# Nanobody mutations against a Nocardia cupin domain-containing protein

Target, a cupin domain-containing protein from Nocardia: MKENLMYLEPKQAKVIFPPDIFTGLGWIDFIYRGRELSQARLNTLLFSPGSRTAWHCIGLGQTLHVTEGSGLVVARDEFVIPVRTGDTVRISPGEEYWQGAMPDSFVSMLALWEGDEVVVGEHIPDAEYAAAVSVARRLPAG

Starting nanobody, numbered sequentially like the target: QVQLVESGGGLVQVGGSLRLSCVVSGSVSFNGKLGWYRQAPGKRREMVADIFESGTSFYAGSVKGRFTISRDNAKKTSYLQMNNVKPEDTGVYYCRLLSKKVYWGQGTQVTVSS

Modelled complex:
């Protein structure tokens, strides 16, 4: 008898943003973690207004897809990408970045990456966050 | 207290080789991303190479194929092997560790002479 060819993944409880990785309030929904040959990692990140990640990088990179709301993705050297519903950002392997919500909106993002090589850096202080938001507001929406 | 101490800098002839070392000490996890950056006079500090704990590494285009970053996790040491050096490689080379925050070394001078 063949094993199941497909199955319904069990739902997991949402996790509040760990304060050592995030600033502000938000939630992680753990959607999928690959087994056997797959190293896929898929989460939804729901950011409350003003909340954001710390600096981080992922060895094989990450894809962020905005499902609702307005946010920003920021790399080193003040490279700022404002994002909103429907936008997709591909972060290259090893690139250092942070992401979060705009100060006046929630943002929900699907986060897809591979493997477990994740390095986390410093939190984003309010002044640095505000500077990035100012840059984002001067840029055309993507 | 965390310290990054570079060594191995100095004068090297065009086309020559030099190996930089960086010893990391103090209460910090060595499983972070190690890197080498450089700064020439009047220029911004730029990334030269990065390496993850796994050995996965990345290079600036200007040094790819000539420089090799490596790490010895047991010795808490990062290395930058610089081969076929060019005048534009002259600058201060800084060791960098990303592990819950960014740590910098004091830098070591590399001068490429004809």
């Amino acid at each position: 008898m063949k094993e199941n060819l497909m199955y319904l993944e069990p739902k997991q409880a949402k996790v509040i943003f760990p304060p050592d990785i995030f600033t502000g309030l938000g939630w992680i929904d753990f959607i999928y973690r690959g087994r056997e040959l797959s190293q896929a990692r898929l989460n939804t990140l729901l950011f409350s207004p003003g909340s954001r990640t710390a600096w981080h990088c992922i060895g094989l990179g990450q894809t962020l897809h905005v499902t609702e709301g307005s946010g920003l993705v920021v790399a080193r050297d003040e490279f700022v990408i404002p994002v909103r519903t429907g936008d997709t950002v591909r972060i290259s392997p090893g690139e250092e970045y942070w992401q979060g919500a705009m100060p006046d909106s929630f943002v929900s993002m699907l986060a897809l990456w591979e493997g477990d090589e994740v390095v986390v850096g410093e939190h984003i202080p309010d002044a640095e966050y505000a500077a990035a938001v100012s840059v984002a507001r001067r840029l055309p929406a993507g | 207290q965390v310290q990054l101490v570079e060594s191995g800098g100095g004068l090297v002839q065009v086309g020559g080789s030099l190996r930089l070392s960086c010893v990391v000490s103090g209460s910090v996890s060595f499983n972070g991303k190690l890197g080498w950056y450089r700064q020439a006079p009047g220029k911004r500090r730029e990334m030269v190479a990065d390496i993850f704990e796994s050995g996965t590494s990345f290079y600036a285009g200007s040094v790819k194929g000539r420089f090799t970053i490596s790490r010895d996790n047991a010795k808490k040491t990062s290395y930058l092997q610089m081969n076929n050096v060019k005048p534009e490689d002259t600058g201060v080379y800084y060791c960098r560790l990303l592990s819950k925050k960014v740590y910098w070394g004091q830098g070591t001078q590399v001068t490429v002479s004809s």

All structures and binding effects described here come from computational prediction, not from experiments.

## E53G/R96T

The E53G/R96T mutant ranks far worse than the starting design, the first incumbent, and yields no reliable pose. In the binder, E53 (CDR2) only grazes target E117, whereas R96 (CDR3) forms a salt bridge with target E96 despite lying near target R76. Losing that bridge is the likelier cost.

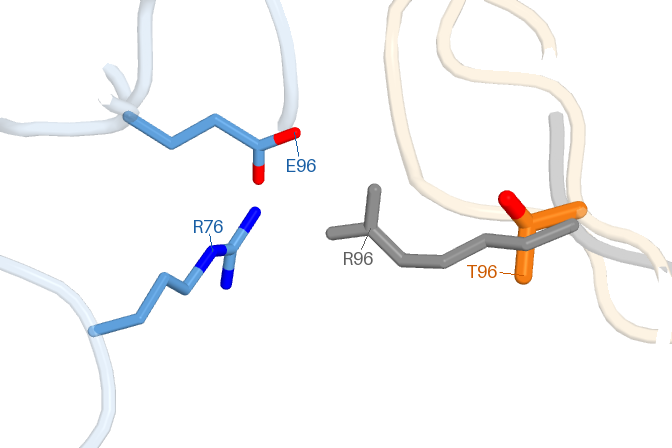
R96T overlaid on the incumbent's pose near target R76 and E96, with the old side chain gray, the new one orange and target residues blue. Each close-up shows one of several predicted models, with close polar atoms joined by dashes; only those that persist from model to model count as bonds in the text.

## K33L/F58L/K101Y

K33L/F58L/K101Y is predicted to bind far worse and cannot be placed with confidence. Binder K33 (CDR1) lies against target C57, forms a salt bridge with target E96 and hydrogen-bonds to the target's G94 backbone. Leucine can make neither polar contact. Also replaced are F58 (CDR2), resting on target P93 and G94, and K101 (CDR3), against target E122.

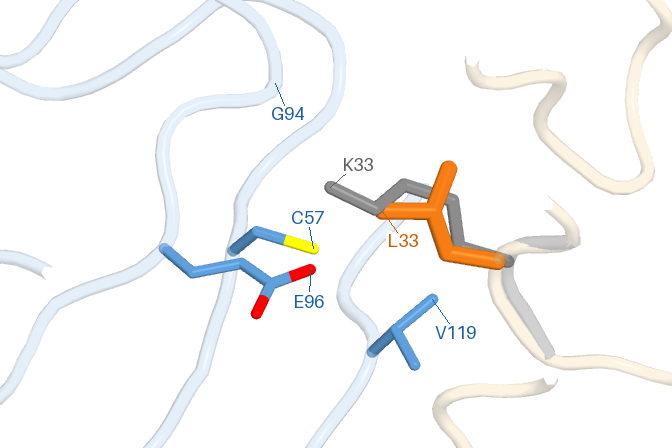
K33L overlaid on the incumbent's pose, with target C57, G94, E96 and V119.

## E53Y/S54Y

With E53Y/S54Y in CDR2, the nanobody ranks far worse. Binder S54 hydrogen-bonds to target E117 through both backbone and side chain. Y54 keeps the backbone bond but trades the other for packing, while Y53 stays peripheral. Binder T56 gains a bond to target E117, so the contacts do not fully explain the drop.

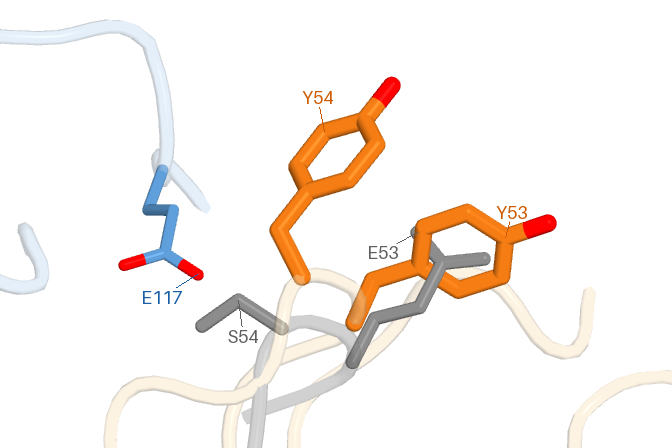
S54Y and E53Y beside target E117.

## S54H/R96Y/K101V

S54H/R96Y/K101V also ranks far worse, leaving its pose uncertain. The binder gives up the serine bonded to target E117, the arginine paired with target E96 and the lysine against target E122. Less positive charge plausibly suits this acidic surface poorly.

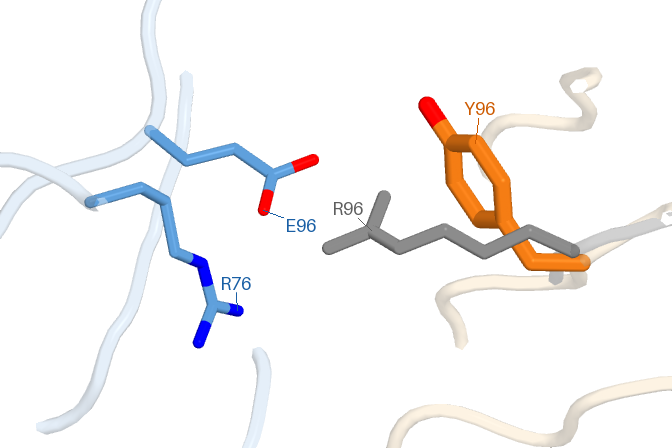
R96Y overlaid on the incumbent's pose near target R76 and E96.

## K33R/E53M/S54P

Predicted binding is far worse for K33R/E53M/S54P, and no dependable pose emerges. Arginine preserves the charge at binder position 33 but may not fit as lysine does. Proline at 54 lacks both the hydroxyl and the backbone NH that could donate hydrogen bonds to target E117.

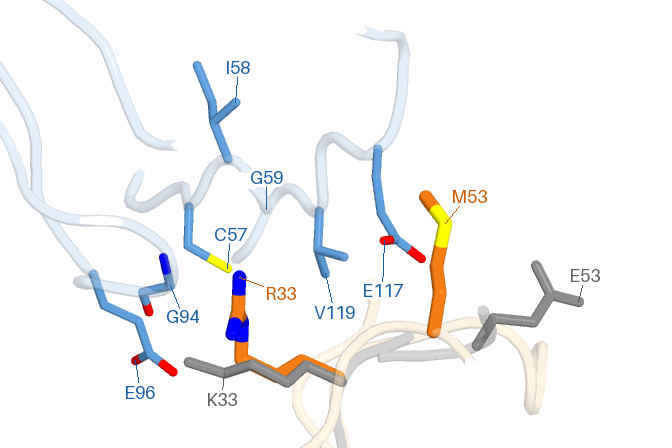
K33R and E53M overlaid on the incumbent's pose, with target residues including C57, E96 and E117.

## G32I/E53D/R96G

The G32I/E53D/R96G mutant ranks far worse, without a trustworthy pose. Binder G32 (CDR1) only brushes target V119, and isoleucine could crowd the loop or restrict its shape. E53D is chemically mild, but R96G again removes the salt bridge to target E96.

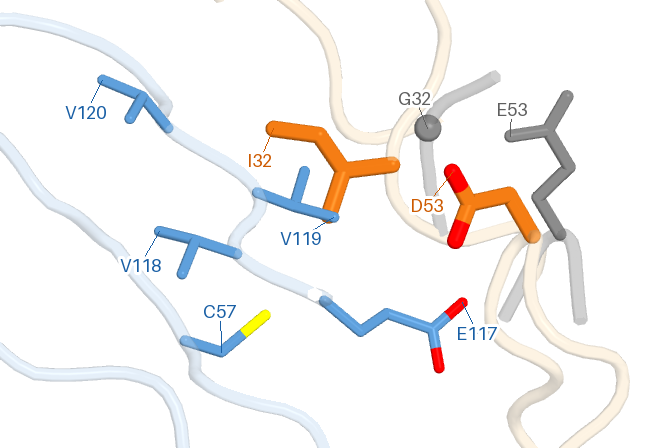
G32I and E53D overlaid on the incumbent's pose, with target C57 and E117 through V120.

## K100G/V102T

K100G/V102T, in CDR3, ranks better and becomes the incumbent. Binder V102 has little contact with the target, but threonine, similar in shape, hydrogen-bonds to target E122 through both side chain and backbone. G100 retains the backbone pairing with target V120 while losing that with E122, and binder L98 now reaches target G121. The new hydroxyl may help secure the loop along this strand, though neither mutation is tested alone.

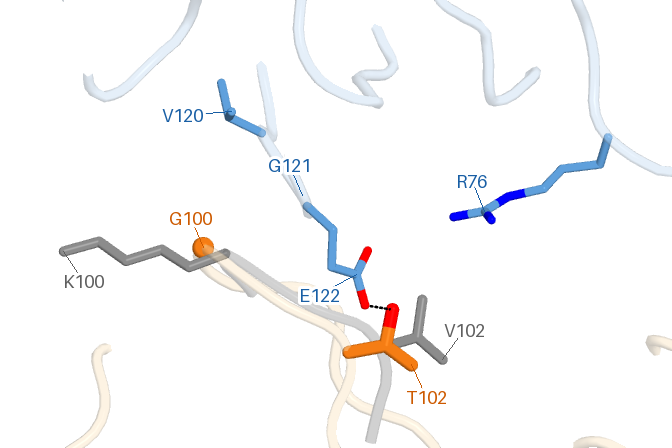
K100G and V102T with target R76, V120, G121 and E122.

## E53S/F58L

E53S/F58L ranks about the same as the incumbent and is not carried forward. Binder S53 adds a hydrogen bond to target E117, and L58 covers target P93 and G94 as phenylalanine does. This patch appears to accept a nonaromatic hydrophobe, which makes F58L a less likely culprit in K33L/F58L/K101Y.

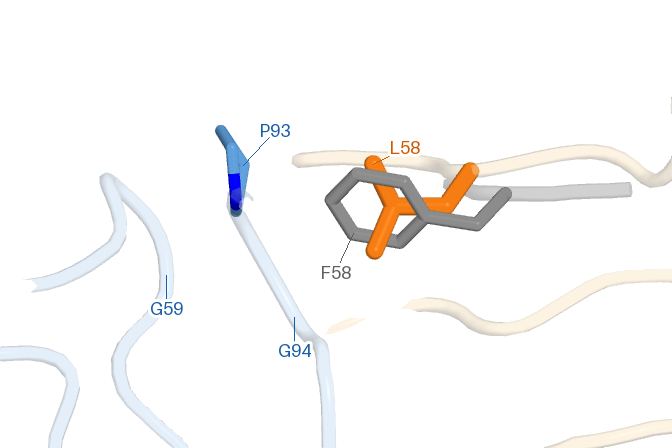
F58L against target G59, P93 and G94.

## E53W/L98I/G100F

The E53W/L98I/G100F mutant is predicted to bind far worse. Binder L98 (CDR3) touches target E96, V119 and G121, but isoleucine, branched nearer the backbone, keeps only V119. F100 adds packing on target V120, and W53 remains marginal. Binder K33 loses its bond to target G94 and binder K101 leaves target E122, suggesting a poorer overall fit.

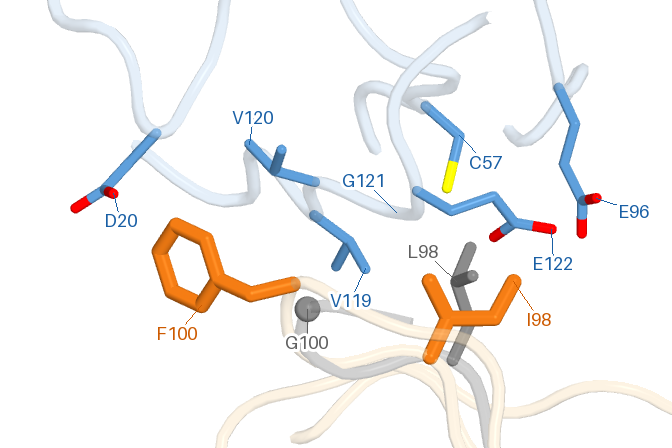
L98I and G100F with target residues including E96 and V119 through E122.

## G32R/R96Q/T102V

G32R/R96Q/T102V ranks far worse and docks differently. The binder loses the R96 salt bridge to target E96 and the T102 bonds to target E122. In the new pose, binder R32 meets the like-charged target R76, Q96 lies on target V119, and V102 moves to target C57 and G94. Removing both polar anchors may explain the shift.

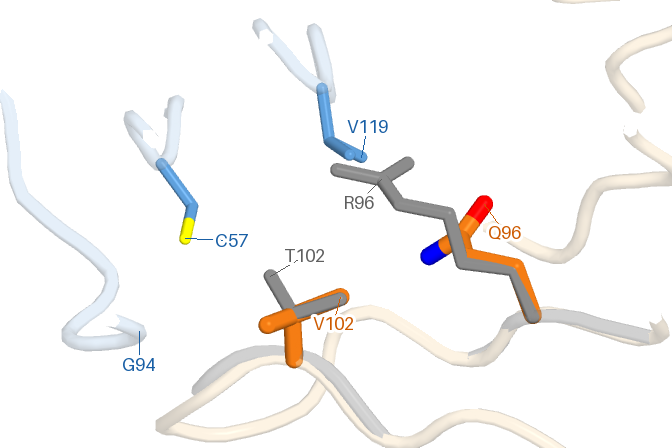
T102V and R96Q with the old binder overlaid on the new pose, near target C57, G94 and V119.

## F58Y/S99F

For F58Y/S99F, predicted binding is worse. Binder Y58 stays on target P93 and G94 and adds a hydrogen bond to the target's G59 backbone. Position 99 in CDR3 hardly contacts target V120 as either serine or phenylalanine. These contacts do not account for the decline.

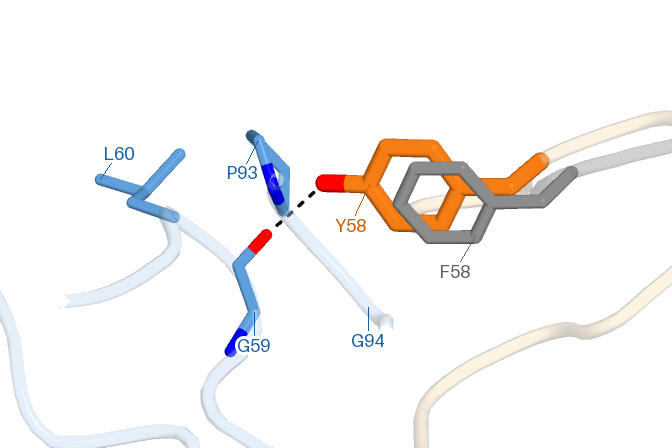
F58Y with target G59, L60, P93 and G94.

## S54T/T56R/L98F

S54T/T56R/L98F ranks better and takes over as the incumbent. In CDR2, T56 scarcely reaches the target, but arginine extends across target G59 and L60 and forms a salt bridge with target E117. Binder T54 keeps a side-chain bond to that glutamate, exchanging the backbone bond for packing.

Binder F98 retains leucine's contacts and spreads onto target W55, H56, C57 and V120, as a broad ring can across neighboring strands, while binder K33 loses touch with target V119. Both the charge pairing and the wider packing could contribute.

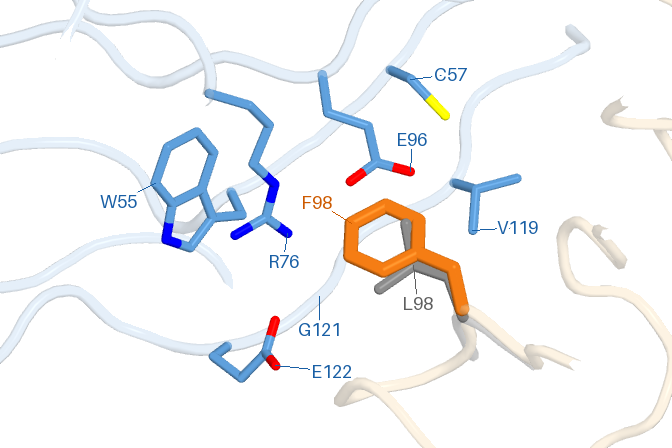
L98F among target residues including W55, C57, E96 and V119.

## F52L/F98L/G100R

F52L/F98L/G100R leaves the ranking essentially unchanged, so the incumbent stays. Binder F52 (CDR2) spans target C57 through G59, G94, E117 and V119, whereas leucine touches only E117. L98 returns to its smaller footprint. Binder R100, however, keeps the backbone pairing with target V120 and gains a salt bridge and a hydrogen bond to target D20, which may offset the lost packing.

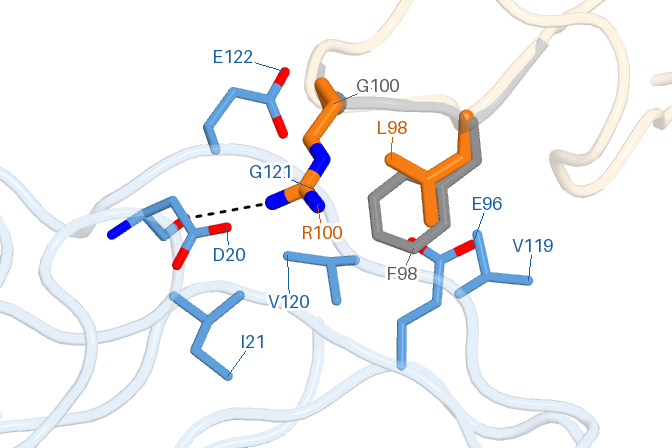
F98L and G100R with target residues including D20, E96, V119 and V120.

## F52L/R56I/S99V

The F52L/R56I/S99V mutant ranks far worse. Binder L52 again covers less than phenylalanine, I56 loses the salt bridge to target E117 and most of its packing, and V99 stays peripheral. Binder E53 gains a backbone bond to target E117 but brings a like charge close to it. Since F52L is tolerated in the preceding mutant, losing R56 is a plausible cause, perhaps compounded by the smaller residue at 52.

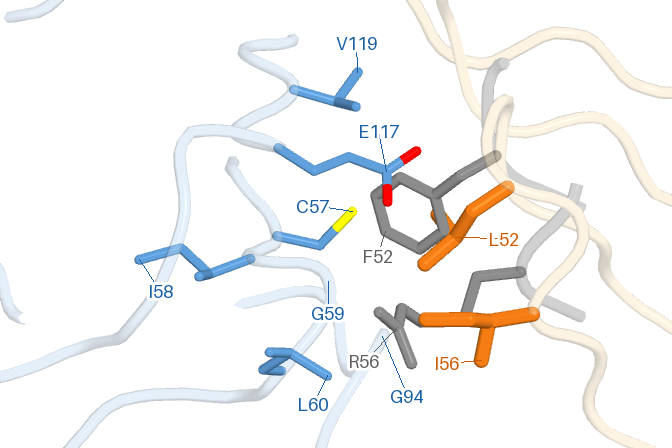
F52L and R56I with target residues including C57, G59, L60 and E117.

## T54K/R96Y/G100K

T54K/R96Y/G100K is predicted to bind far worse. Despite its charge, binder K54 makes little contact with target E117 and loses threonine's hydrogen bond. Binder Y96 offers target E96 a hydrogen bond and packing in place of the salt bridge. K100 shifts the backbone pairing from target V120 to E122, and binder T102 loses its backbone bond there. Positive charge apparently needs the right placement to help.

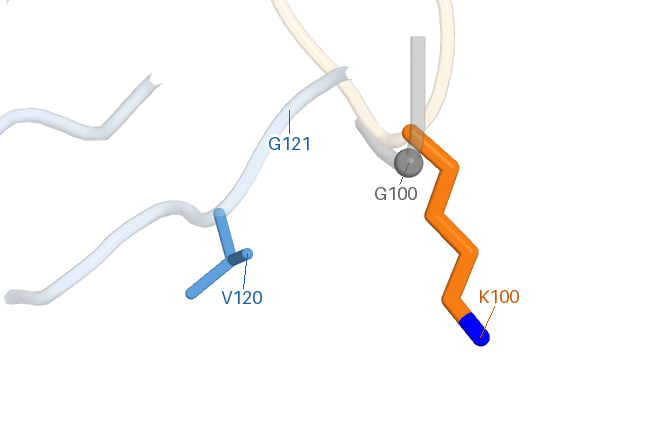
G100K beside target V120 and G121.

## The final design

The best design carries S54T/T56R/L98F/K100G/V102T. It ranks far better than the start, and its predicted interface is confident.

Final sequence: QVQLVESGGGLVQVGGSLRLSCVVSGSVSFNGKLGWYRQAPGKRREMVADIFETGRSFYAGSVKGRFTISRDNAKKTSYLQMNNVKPEDTGVYYCRLFSGKTYWGQGTQVTVSS

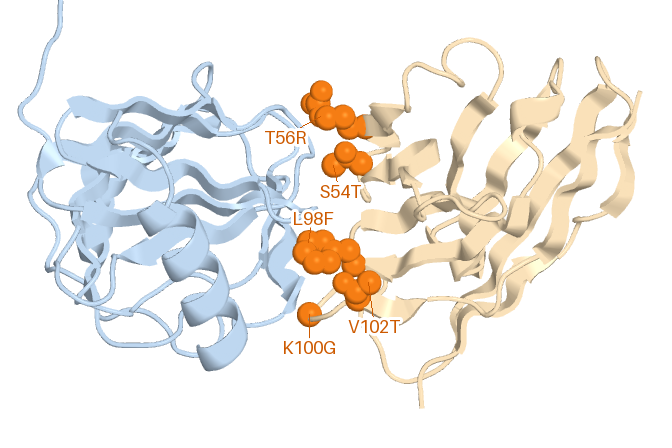
The final complex, with the target pale blue, the binder pale orange and side chains that differ from the start as orange spheres.

## What this target wants

The predictions favor well-placed partners for the target's glutamates. Target E96 pairs with binder K33 and R96. Target E117 suits a small hydroxyl residue at binder position 54 and arginine at 56. Target E122 meets binder K101 and T102, while the backbone at binder position 100 pairs with target V120.

Hydrophobic side chains complete the interface: phenylalanines at binder positions 52 and 98 cover the surface around target C57 and V119, and phenylalanine or leucine at 58 covers target P93 and G94. Leucines at 52 and 98 hold level alongside R100, which reaches target D20.

The predictions disfavor replacing binder G32, K33 or R96, putting bulky residues or proline at 54, and enlarging the peripheral 99. Every mutant with such a change ranks lower, although each also carries other mutations, so the individual costs remain inferences.